# A minibinder for the copper chaperone PCu(A)C

The target is the copper chaperone PCu(A)C from Betaproteobacteria.

Target sequence: MKNQNMGRRQALQIGLGLGAALVMPSARACEFFTPTLRVTHPWTRVSVKDATTAIVCMKIDQVSKLDRLIGVETPVAEGAEIIGIEGRSGVNLLIFPGQELVLGESGVQLRLVKLTQPLLMARTYAMRLYFEKGGVMDTELNVDYMPA

Starting binder: SELEEKLDELQEIVIQSQSLLKYASKEQRALFYKTAEEVADEIENNKDLPEYMKDVVKRLRKKNNKMVKEDEANQ

Computed backbone of the complex, before any changes:
């Protein structure tokens, strides 16, 4: 009952800061976990000089219950959007129990918008994901592939 | 209300399932449809369900079932 306001597509932020990061499960360089799901291999292409957007690719699986991506934050962009769902704007993507969801360069996409700098080859940028049920996931966005 | 939130969730499930049809595998589409049915069942297990909400759930189930029938007919 009290969770109604917190389940309404808004991020529930538990303001524990660095302490929360210390409770993360053991992770490989490209795997990140919340209680509800795993994210694997966030990556993007190197930017052209005047790029204002970037497509973020990743795999989401081990989904234990219905969840929702409700936010994306990174120092290298002012915002993010999910592209490919009609009538929906911003970051609002349902993730179904048992789903193996691949966000790629076609179909439904995660797009960083208003880039504050070009994304450079061989760099890794911080990227925080907000899940409605799973909470905050601190990931790393890798720039390893050919230019868009 | 709690019922209205669940109804909104069901609607969002159906909309996103429709948006993903072209890109999802048959196995993933089955997950979408199953999830929609489970949420619809949860809503309809409420004995105090207002009549207008029953109509909305019926419409959303019909949309979900149309997608299922299209998959079964894809021969």
């Amino acid at each position: 009952m009290k969770n109604q306001n917190m389940g309404r597509r808004q991020a529930l932020q538990i303001g524990l800061g660095l302490g929360a990061a210390l409770v993360m499960p053991s992770a490989r360089a490209c795997e990140f976990f919340t209680p509800t799901l795993r994210v694997t291999h966030p990556w993007t292409r190197v930017s052209v000089k005047d790029a204002t957007t970037a497509i973020v690719c990743m795999k989401i699986d081990q989904v234990s219950k219905l969840d929702r991506l409700i936010g994306v934050e990174t120092p290298v962009a002012e915002g993010a959007e999910i592209i490919g769902i009609e009538g929906r704007s911003g970051v609002n993507l349902l993730i179904f129990p048992g789903q193996e969801l691949v966000l790629g360069e076609s179909g439904v996409q995660l797009r960083l918008v208003k880039l504050t700098q070009p994304l450079l080859m061989a760099r890794t940028y911080a990227m925080r994901l907000y899940f409605e049920k799973g909470g905050v996931m601190d990931t790393e966005l890798n720039v390893d592939y050919m230019p868009a | 209300s709690e019922l209205e939130e669940k109804l909104d969730e069901l609607q969002e499930i159906v909309i996103q399932s429709q948006s993903l049809l072209k890109y999802a595998s048959k196995e993933q589409r089955a997950l979408f449809y199953k999830t929609a049915e489970e949420v619809a069942d949860e809503i309809e297990n409420n004995k105090d369900l207002p009549e207008y909400m029953k109509d909305v759930v019926k419409r959303l189930r019909k949309k979900n079932n149309k997608m299922v029938k299209e998959d079964e007919a894809n021969q």

Every structure and every shift in binding here comes from computation, not from experiment.

## Helix 1 and the target's arginines

We begin with aspartate in place of the binder's Glu12, and the predicted effect is positive. Glutamate forms a salt bridge with the target's Arg68 and a backbone hydrogen bond to Arg88. Aspartate keeps both and adds a salt bridge to Arg88, so the shorter side chain probably positions its charge better. This becomes the current lead.

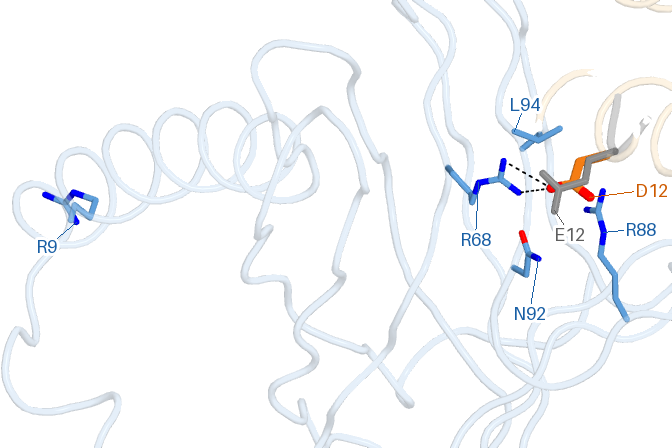
Aspartate in place of Glu12 near Arg68 and Arg88, with the old side chain gray, the new one orange and target residues blue. Throughout, dashed lines are the polar contacts of just the one model drawn; some don't hold up in repeat predictions, and the text doesn't count them.

## The two helices around the target's Phe96

Round two puts glutamine in place of Ile13, asparagine in place of Gln16, glutamate in place of Gln28 and histidine in place of Phe32. Predicted affinity is far lower, and the binder cannot be placed reliably. In the lead, Ile13 and Phe32 both touch the target's Phe96, so polar replacements may suit that greasy surface poorly.

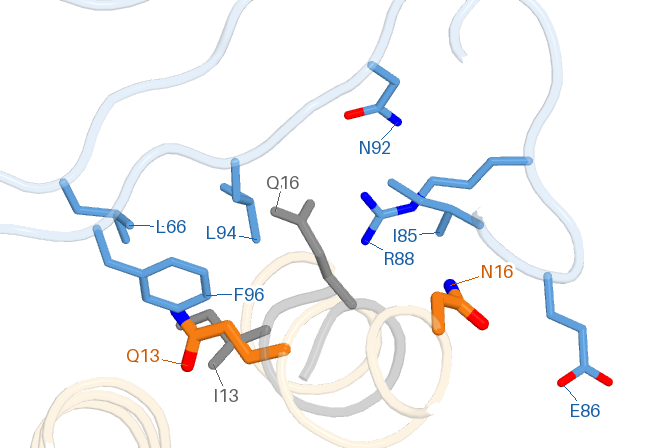
Glutamine 13 and asparagine 16, overlaid on the earlier pose, with the target's Ile85, Leu94 and Phe96.

Next come glutamate in place of Ser19, tryptophan in place of Tyr23, histidine in place of Gln28 and aspartate in place of Phe32. The set is expected to hurt badly, and the binding geometry is uncertain. Ser19 and Phe32 had rested against the target's Ile85 and Phe96, where acidic groups could be costly to bury.

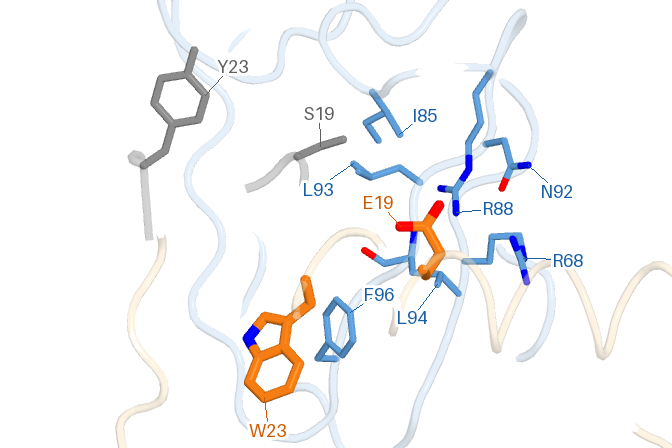
Tryptophan 23 and glutamate 19, overlaid on the earlier pose, with the target's Ile85, Leu93 and Leu94.

With lysine in place of Glu9 and tyrosine in place of Leu31, the predicted effect is strongly negative. The original residues touch the target's Leu66 and Gly98, respectively. No dependable arrangement emerges, so we cannot say whether the reversed charge or the bulky ring is responsible.

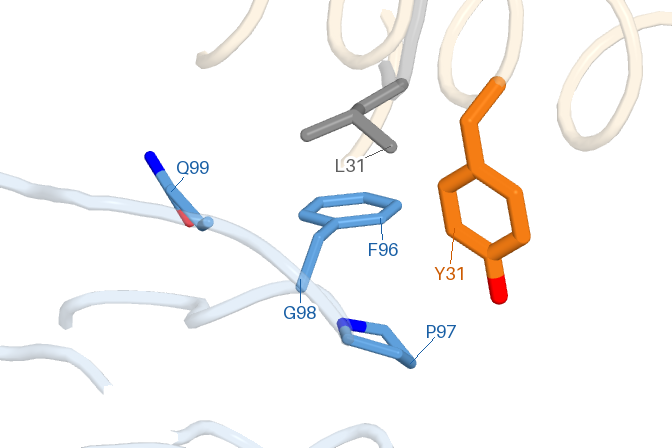
Tyrosine in place of Leu31 beside the target's Phe96, Pro97 and Gly98.

Round five tries methionine in place of Gln28 and tyrosine in place of Phe32. Predicted affinity is much lower. Tyrosine stays against the target's Phe96 and hydrogen-bonds to Gln99. Methionine also touches Gln99 but gives up glutamine's hydrogen bond to the Glu100 backbone, a loss that may outweigh the gains.

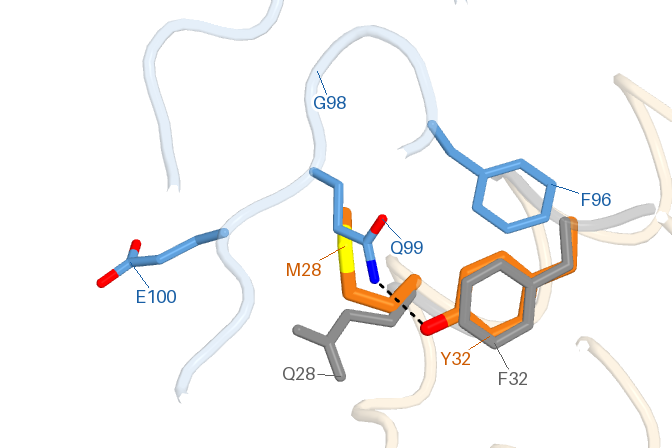
Tyrosine 32 and methionine 28 near the target's Phe96, Gln99 and Glu100.

## The target's Leu66 and the loop from Phe96 to Glu100

Methionine in place of Glu9, on its own, is expected to hurt. It keeps the contact with the target's Leu66 and reaches Leu94 too, so the contacts do not explain the setback.

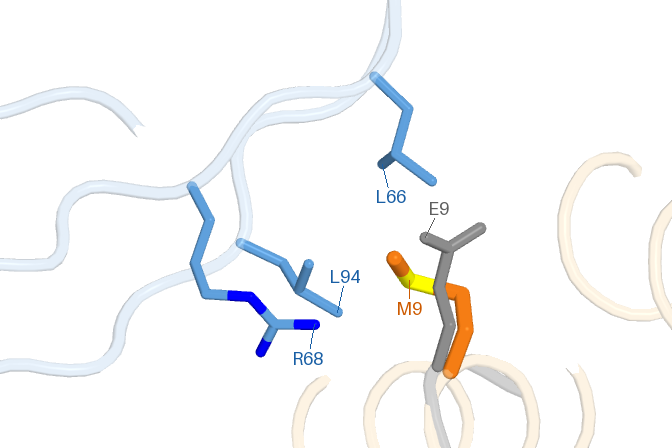
Methionine in place of Glu9 with the target's Leu66, Arg68 and Leu94.

Round seven works on helix 2: arginine in place of Glu27, aspartate in place of Gln28, isoleucine in place of Leu31 and valine in place of Thr35. Together they are expected to help, and all are carried forward.

Glu27 had no lasting partner, whereas arginine hydrogen-bonds to the target's Gly98 backbone and lies against Glu100. Aspartate preserves the bond to the Glu100 backbone and touches Gln99. Isoleucine extends from Gly98 to Phe96, while valine stays on Phe96 and trades Leu66 for Pro97. Polar groups meeting exposed backbone and hydrocarbon covering a ring both make chemical sense, though no single mutation can take the credit.

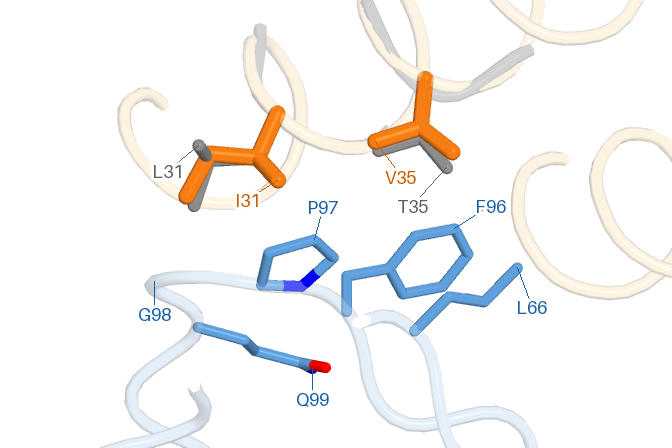
Isoleucine 31 and valine 35 with the target's Leu66, Phe96, Pro97 and Gly98.

## The face around the target's Arg88 and Leu94

Now take isoleucine in place of Gln16, alone. The predicted effect is sharply negative, and the binder's position becomes unclear. Glutamine lies against the target's Ile85 and Leu94 while hydrogen-bonding to Arg88 and the Leu94 backbone. Isoleucine has no polar group to make those bonds, which is the likely problem.

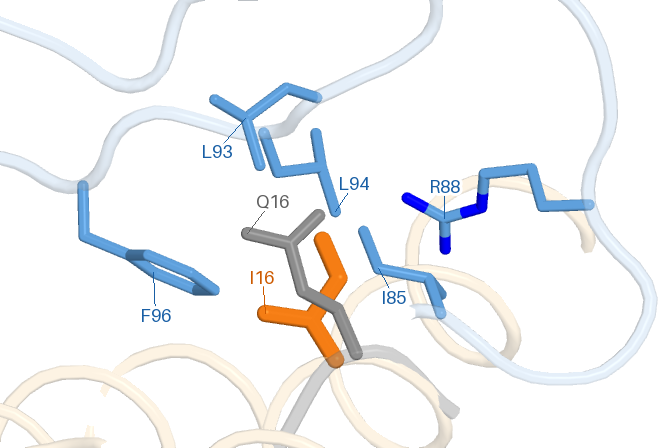
Isoleucine in place of Gln16, overlaid on the earlier pose, with the target's Ile85, Arg88 and Leu94.

Round nine pairs phenylalanine in place of Gln16 with serine in place of Tyr23, and predicted affinity is far lower. The ring spreads over the target's Ile85, Leu93, Leu94 and Phe96, but glutamine's hydrogen bonds vanish, as does the backbone bond from the binder's Asp12 to Arg88. Serine loses tyrosine's contact with the target's Gly107 and merely grazes Gly84.

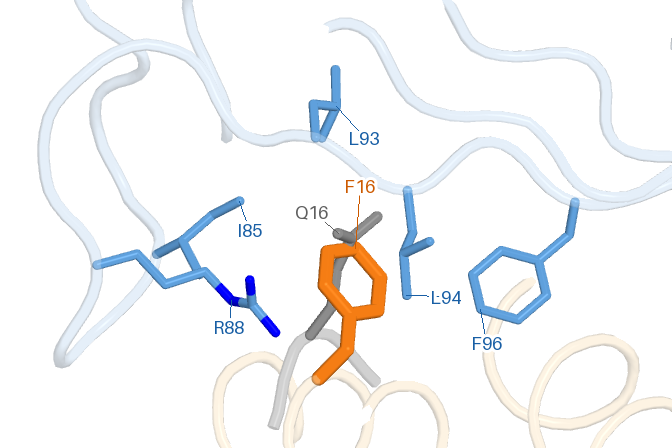
Phenylalanine in place of Gln16 among the target's Ile85, Leu93, Leu94 and Phe96.

Asparagine in place of Glu9, with valine in place of Arg27, is expected to hurt considerably. Asparagine leaves the target's Leu66 for a hydrogen bond to Arg68, and valine loses arginine's hold on Gly98 and Glu100. Either loss could matter. The binder's salt bridge from Asp12 to Arg88, which comes and goes between models, is present but does not rescue the design.

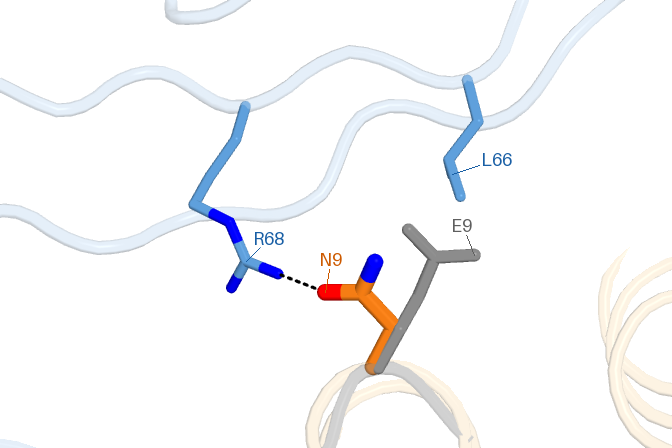
Asparagine in place of Glu9 beside the target's Leu66 and Arg68.

Round eleven brings isoleucine in place of Asp12, methionine in place of Tyr23, valine in place of Ile31 and isoleucine in place of Val35. The predicted effect is heavily negative, with no trustworthy model of the complex. Removing the charge that pairs with the target's Arg68 is one plausible cause.

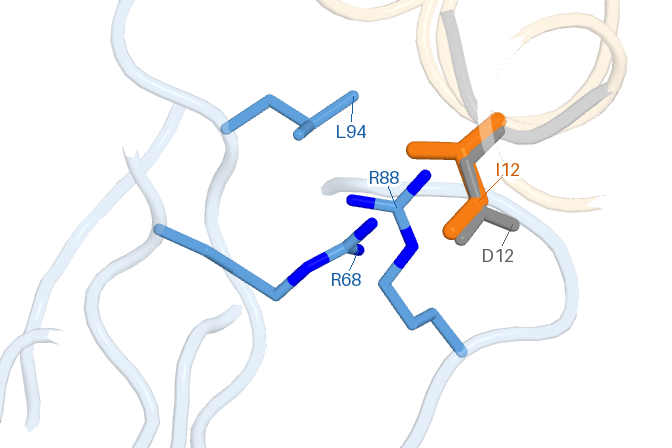
Isoleucine in place of Asp12, overlaid on the earlier pose, with the target's Arg68, Arg88 and Leu94.

Then we have valine in place of Ile13, valine in place of Ile15, lysine in place of Ile31 and tryptophan in place of Phe32. Predicted affinity is much lower. The valines and tryptophan keep their predecessors' partners. Lysine bonds to the target's Gly98 backbone but leaves Phe96, while the binder's Arg27 and Ser19 lose their bonds to the backbone of Gly98 and Glu86. Perhaps lysine displaces Arg27 at the price of hydrophobic contact.

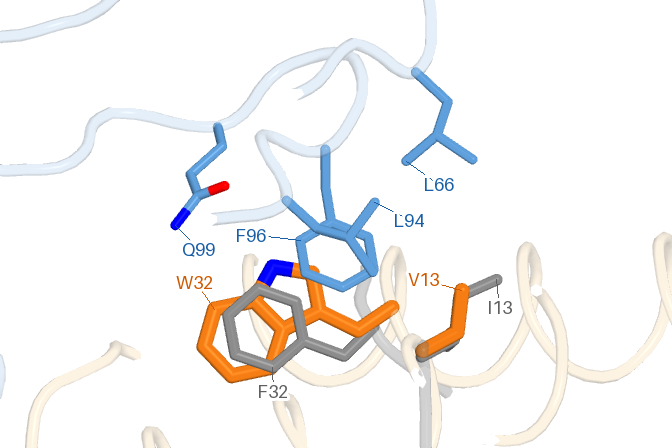
Valine 13 and tryptophan 32 with the target's Leu94, Phe96 and Gln99.

## Along helix 1, from the target's Leu66 to Val108

Round thirteen combines leucine in place of Glu9 with phenylalanine in place of Leu20. Predicted affinity is higher, and this becomes the current lead. Leucine 9 touches the target's Leu94 as well as Leu66. Where Leu20 met only the target's Val108, the ring also reaches Leu93 and Leu101, apparently filling a hydrophobic patch. Methionine 9 made the same contacts as leucine without benefit, which hints that the ring matters, but neither mutation is tested alone.

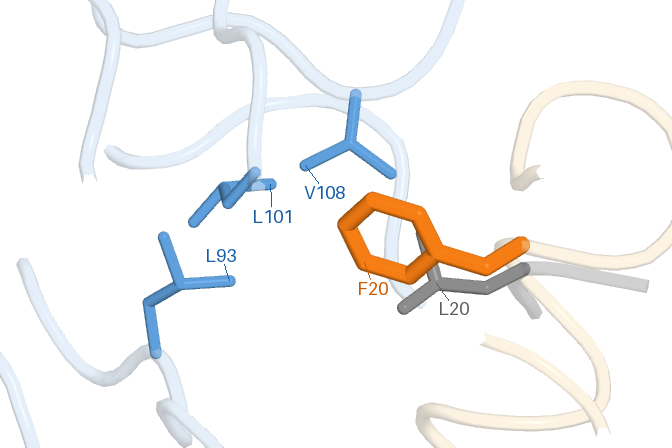
Phenylalanine in place of Leu20 with the target's Leu93, Leu101 and Val108.

Phenylalanine in place of Gln16 returns, now by itself, and is expected to hurt greatly. It touches the target's Ile85, Leu93 and Leu94, but glutamine's hydrogen bonds and the binder's Asp12 backbone bond to Arg88 are gone. Extra hydrophobic contact seems a poor substitute for that network.

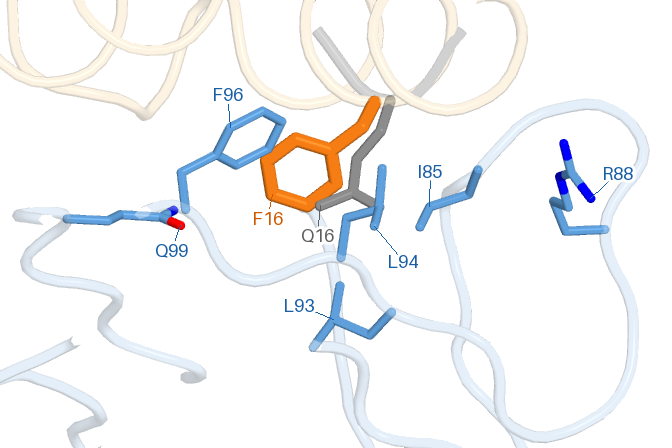
Phenylalanine in place of Gln16 near the target's Ile85, Arg88, Leu93 and Leu94.

Round fifteen puts glycine in place of Gln16, leucine in place of Phe20, leucine in place of Phe32 and threonine in place of Val35. The predicted effect is strongly negative. Glycine and leucine 20 only brush the target. Leucine 32 keeps the target's Phe96 but loses Gln99, and threonine adds Leu66. The binder's Asp28 also loses its bond to the Glu100 backbone, so the smaller side chains probably loosen both helices.

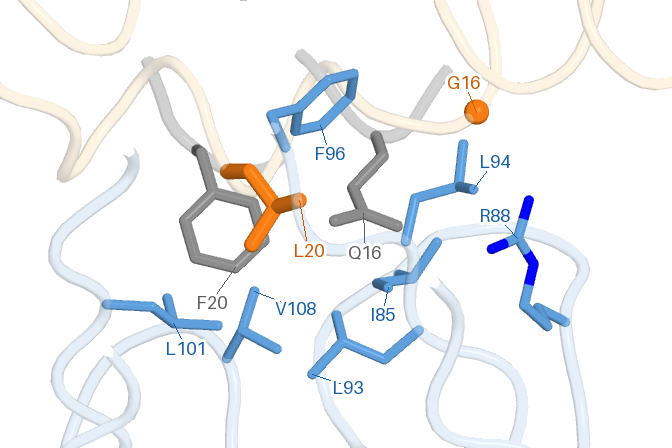
Leucine 20 and glycine 16 with the target's Ile85, Arg88, Leu93 and Val108.

Methionine in place of Ile13 leaves predicted affinity essentially unchanged, and the lead keeps isoleucine. Methionine retains the target's Leu94 and Phe96 and adds Leu66, while the binder's Ile31 slips off Phe96. This position appears to tolerate another hydrophobic shape.

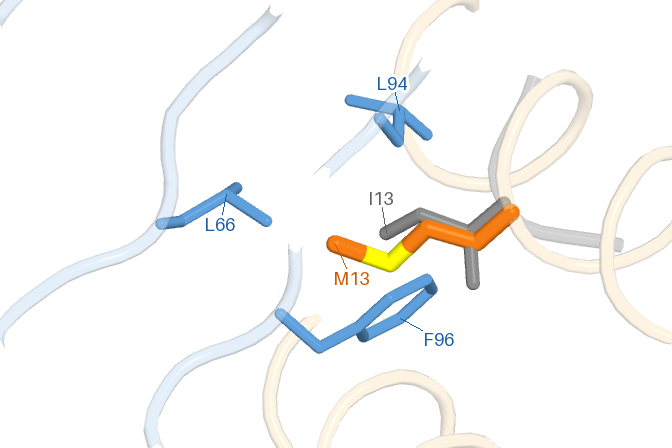
Methionine in place of Ile13 with the target's Leu66, Leu94 and Phe96.

With arginine in place of Gln16, tyrosine in place of Phe20, phenylalanine in place of Tyr23 and lysine in place of Arg27, predicted affinity is far lower. Arginine 16 abandons the target's Leu94 for Glu86 and sits close to Arg88, where like charges probably repel. Tyrosine gains a hydrogen bond to the target's Gln99 but loses Leu93, phenylalanine loses Gly107, and lysine scarcely reaches Gly98.

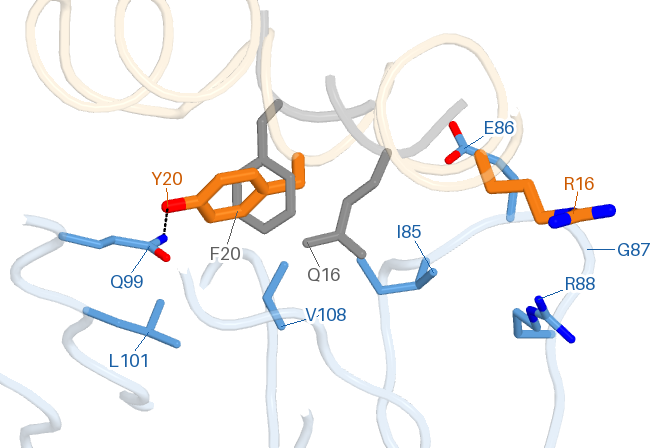
Arginine 16 and tyrosine 20, with the old binder overlaid on the new pose, near the target's Glu86, Arg88 and Gln99.

Round eighteen tries valine in place of Ile13, phenylalanine in place of Gln16, glutamate in place of Asp28 and tyrosine in place of Phe32. The predicted effect is negative. Valine keeps its partners, glutamate keeps the bond to the target's Glu100 backbone but leaves Gln99, and tyrosine hydrogen-bonds to Gln99. Phenylalanine makes broad contact, yet the hydrogen bonds around Arg88 and Leu94 are again missing, and probably again costly.

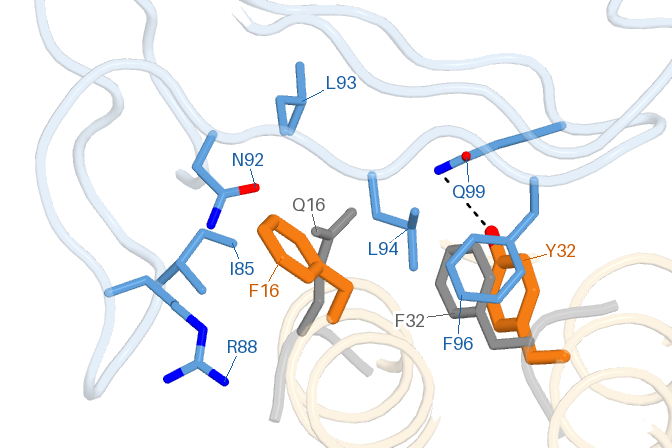
Phenylalanine 16 and tyrosine 32 with the target's Arg88, Leu94, Phe96 and Gln99.

## The interface as a whole

The best design comes from round thirteen and includes the mutations from rounds one and seven. Its interface is modelled with confidence, and its predicted affinity is far higher than the starting binder's.

Final binder: SELEEKLDLLQDIVIQSQSFLKYASKRDRAIFYKVAEEVADEIENNKDLPEYMKDVVKRLRKKNNKMVKEDEANQ

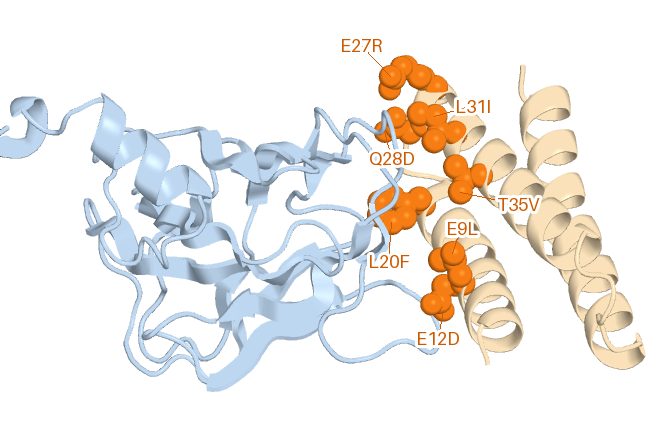
The final complex, with the target pale blue, the binder pale orange and side chains that differ from the start as orange spheres.

On helix 1, the predictions favor a polar center flanked by hydrophobic side chains. Asp12 pairs with the target's Arg68 and Arg88, and Gln16 bonds to Arg88 and the Leu94 backbone. Around them, the binder's Leu9 and Ile13 cover the target's Leu66, Leu94 and Phe96, while Phe20 meets Leu93, Leu101 and Val108.

On helix 2, they favor hydrophobic Ile31, Phe32 and Val35 around the target's Phe96, with Arg27 and Asp28 bonding to the backbone of Gly98 and Glu100. Most of these preferences rest on combined mutations.

The clearest thing to avoid is replacing Gln16, since every variant that does so is predicted to bind less well, even with more hydrophobic contact. More tentatively, the predictions argue against positive charge beside the target's Arg88, charged side chains in place of those covering Phe96, and giving up hydrogen bonds to the target's exposed backbone.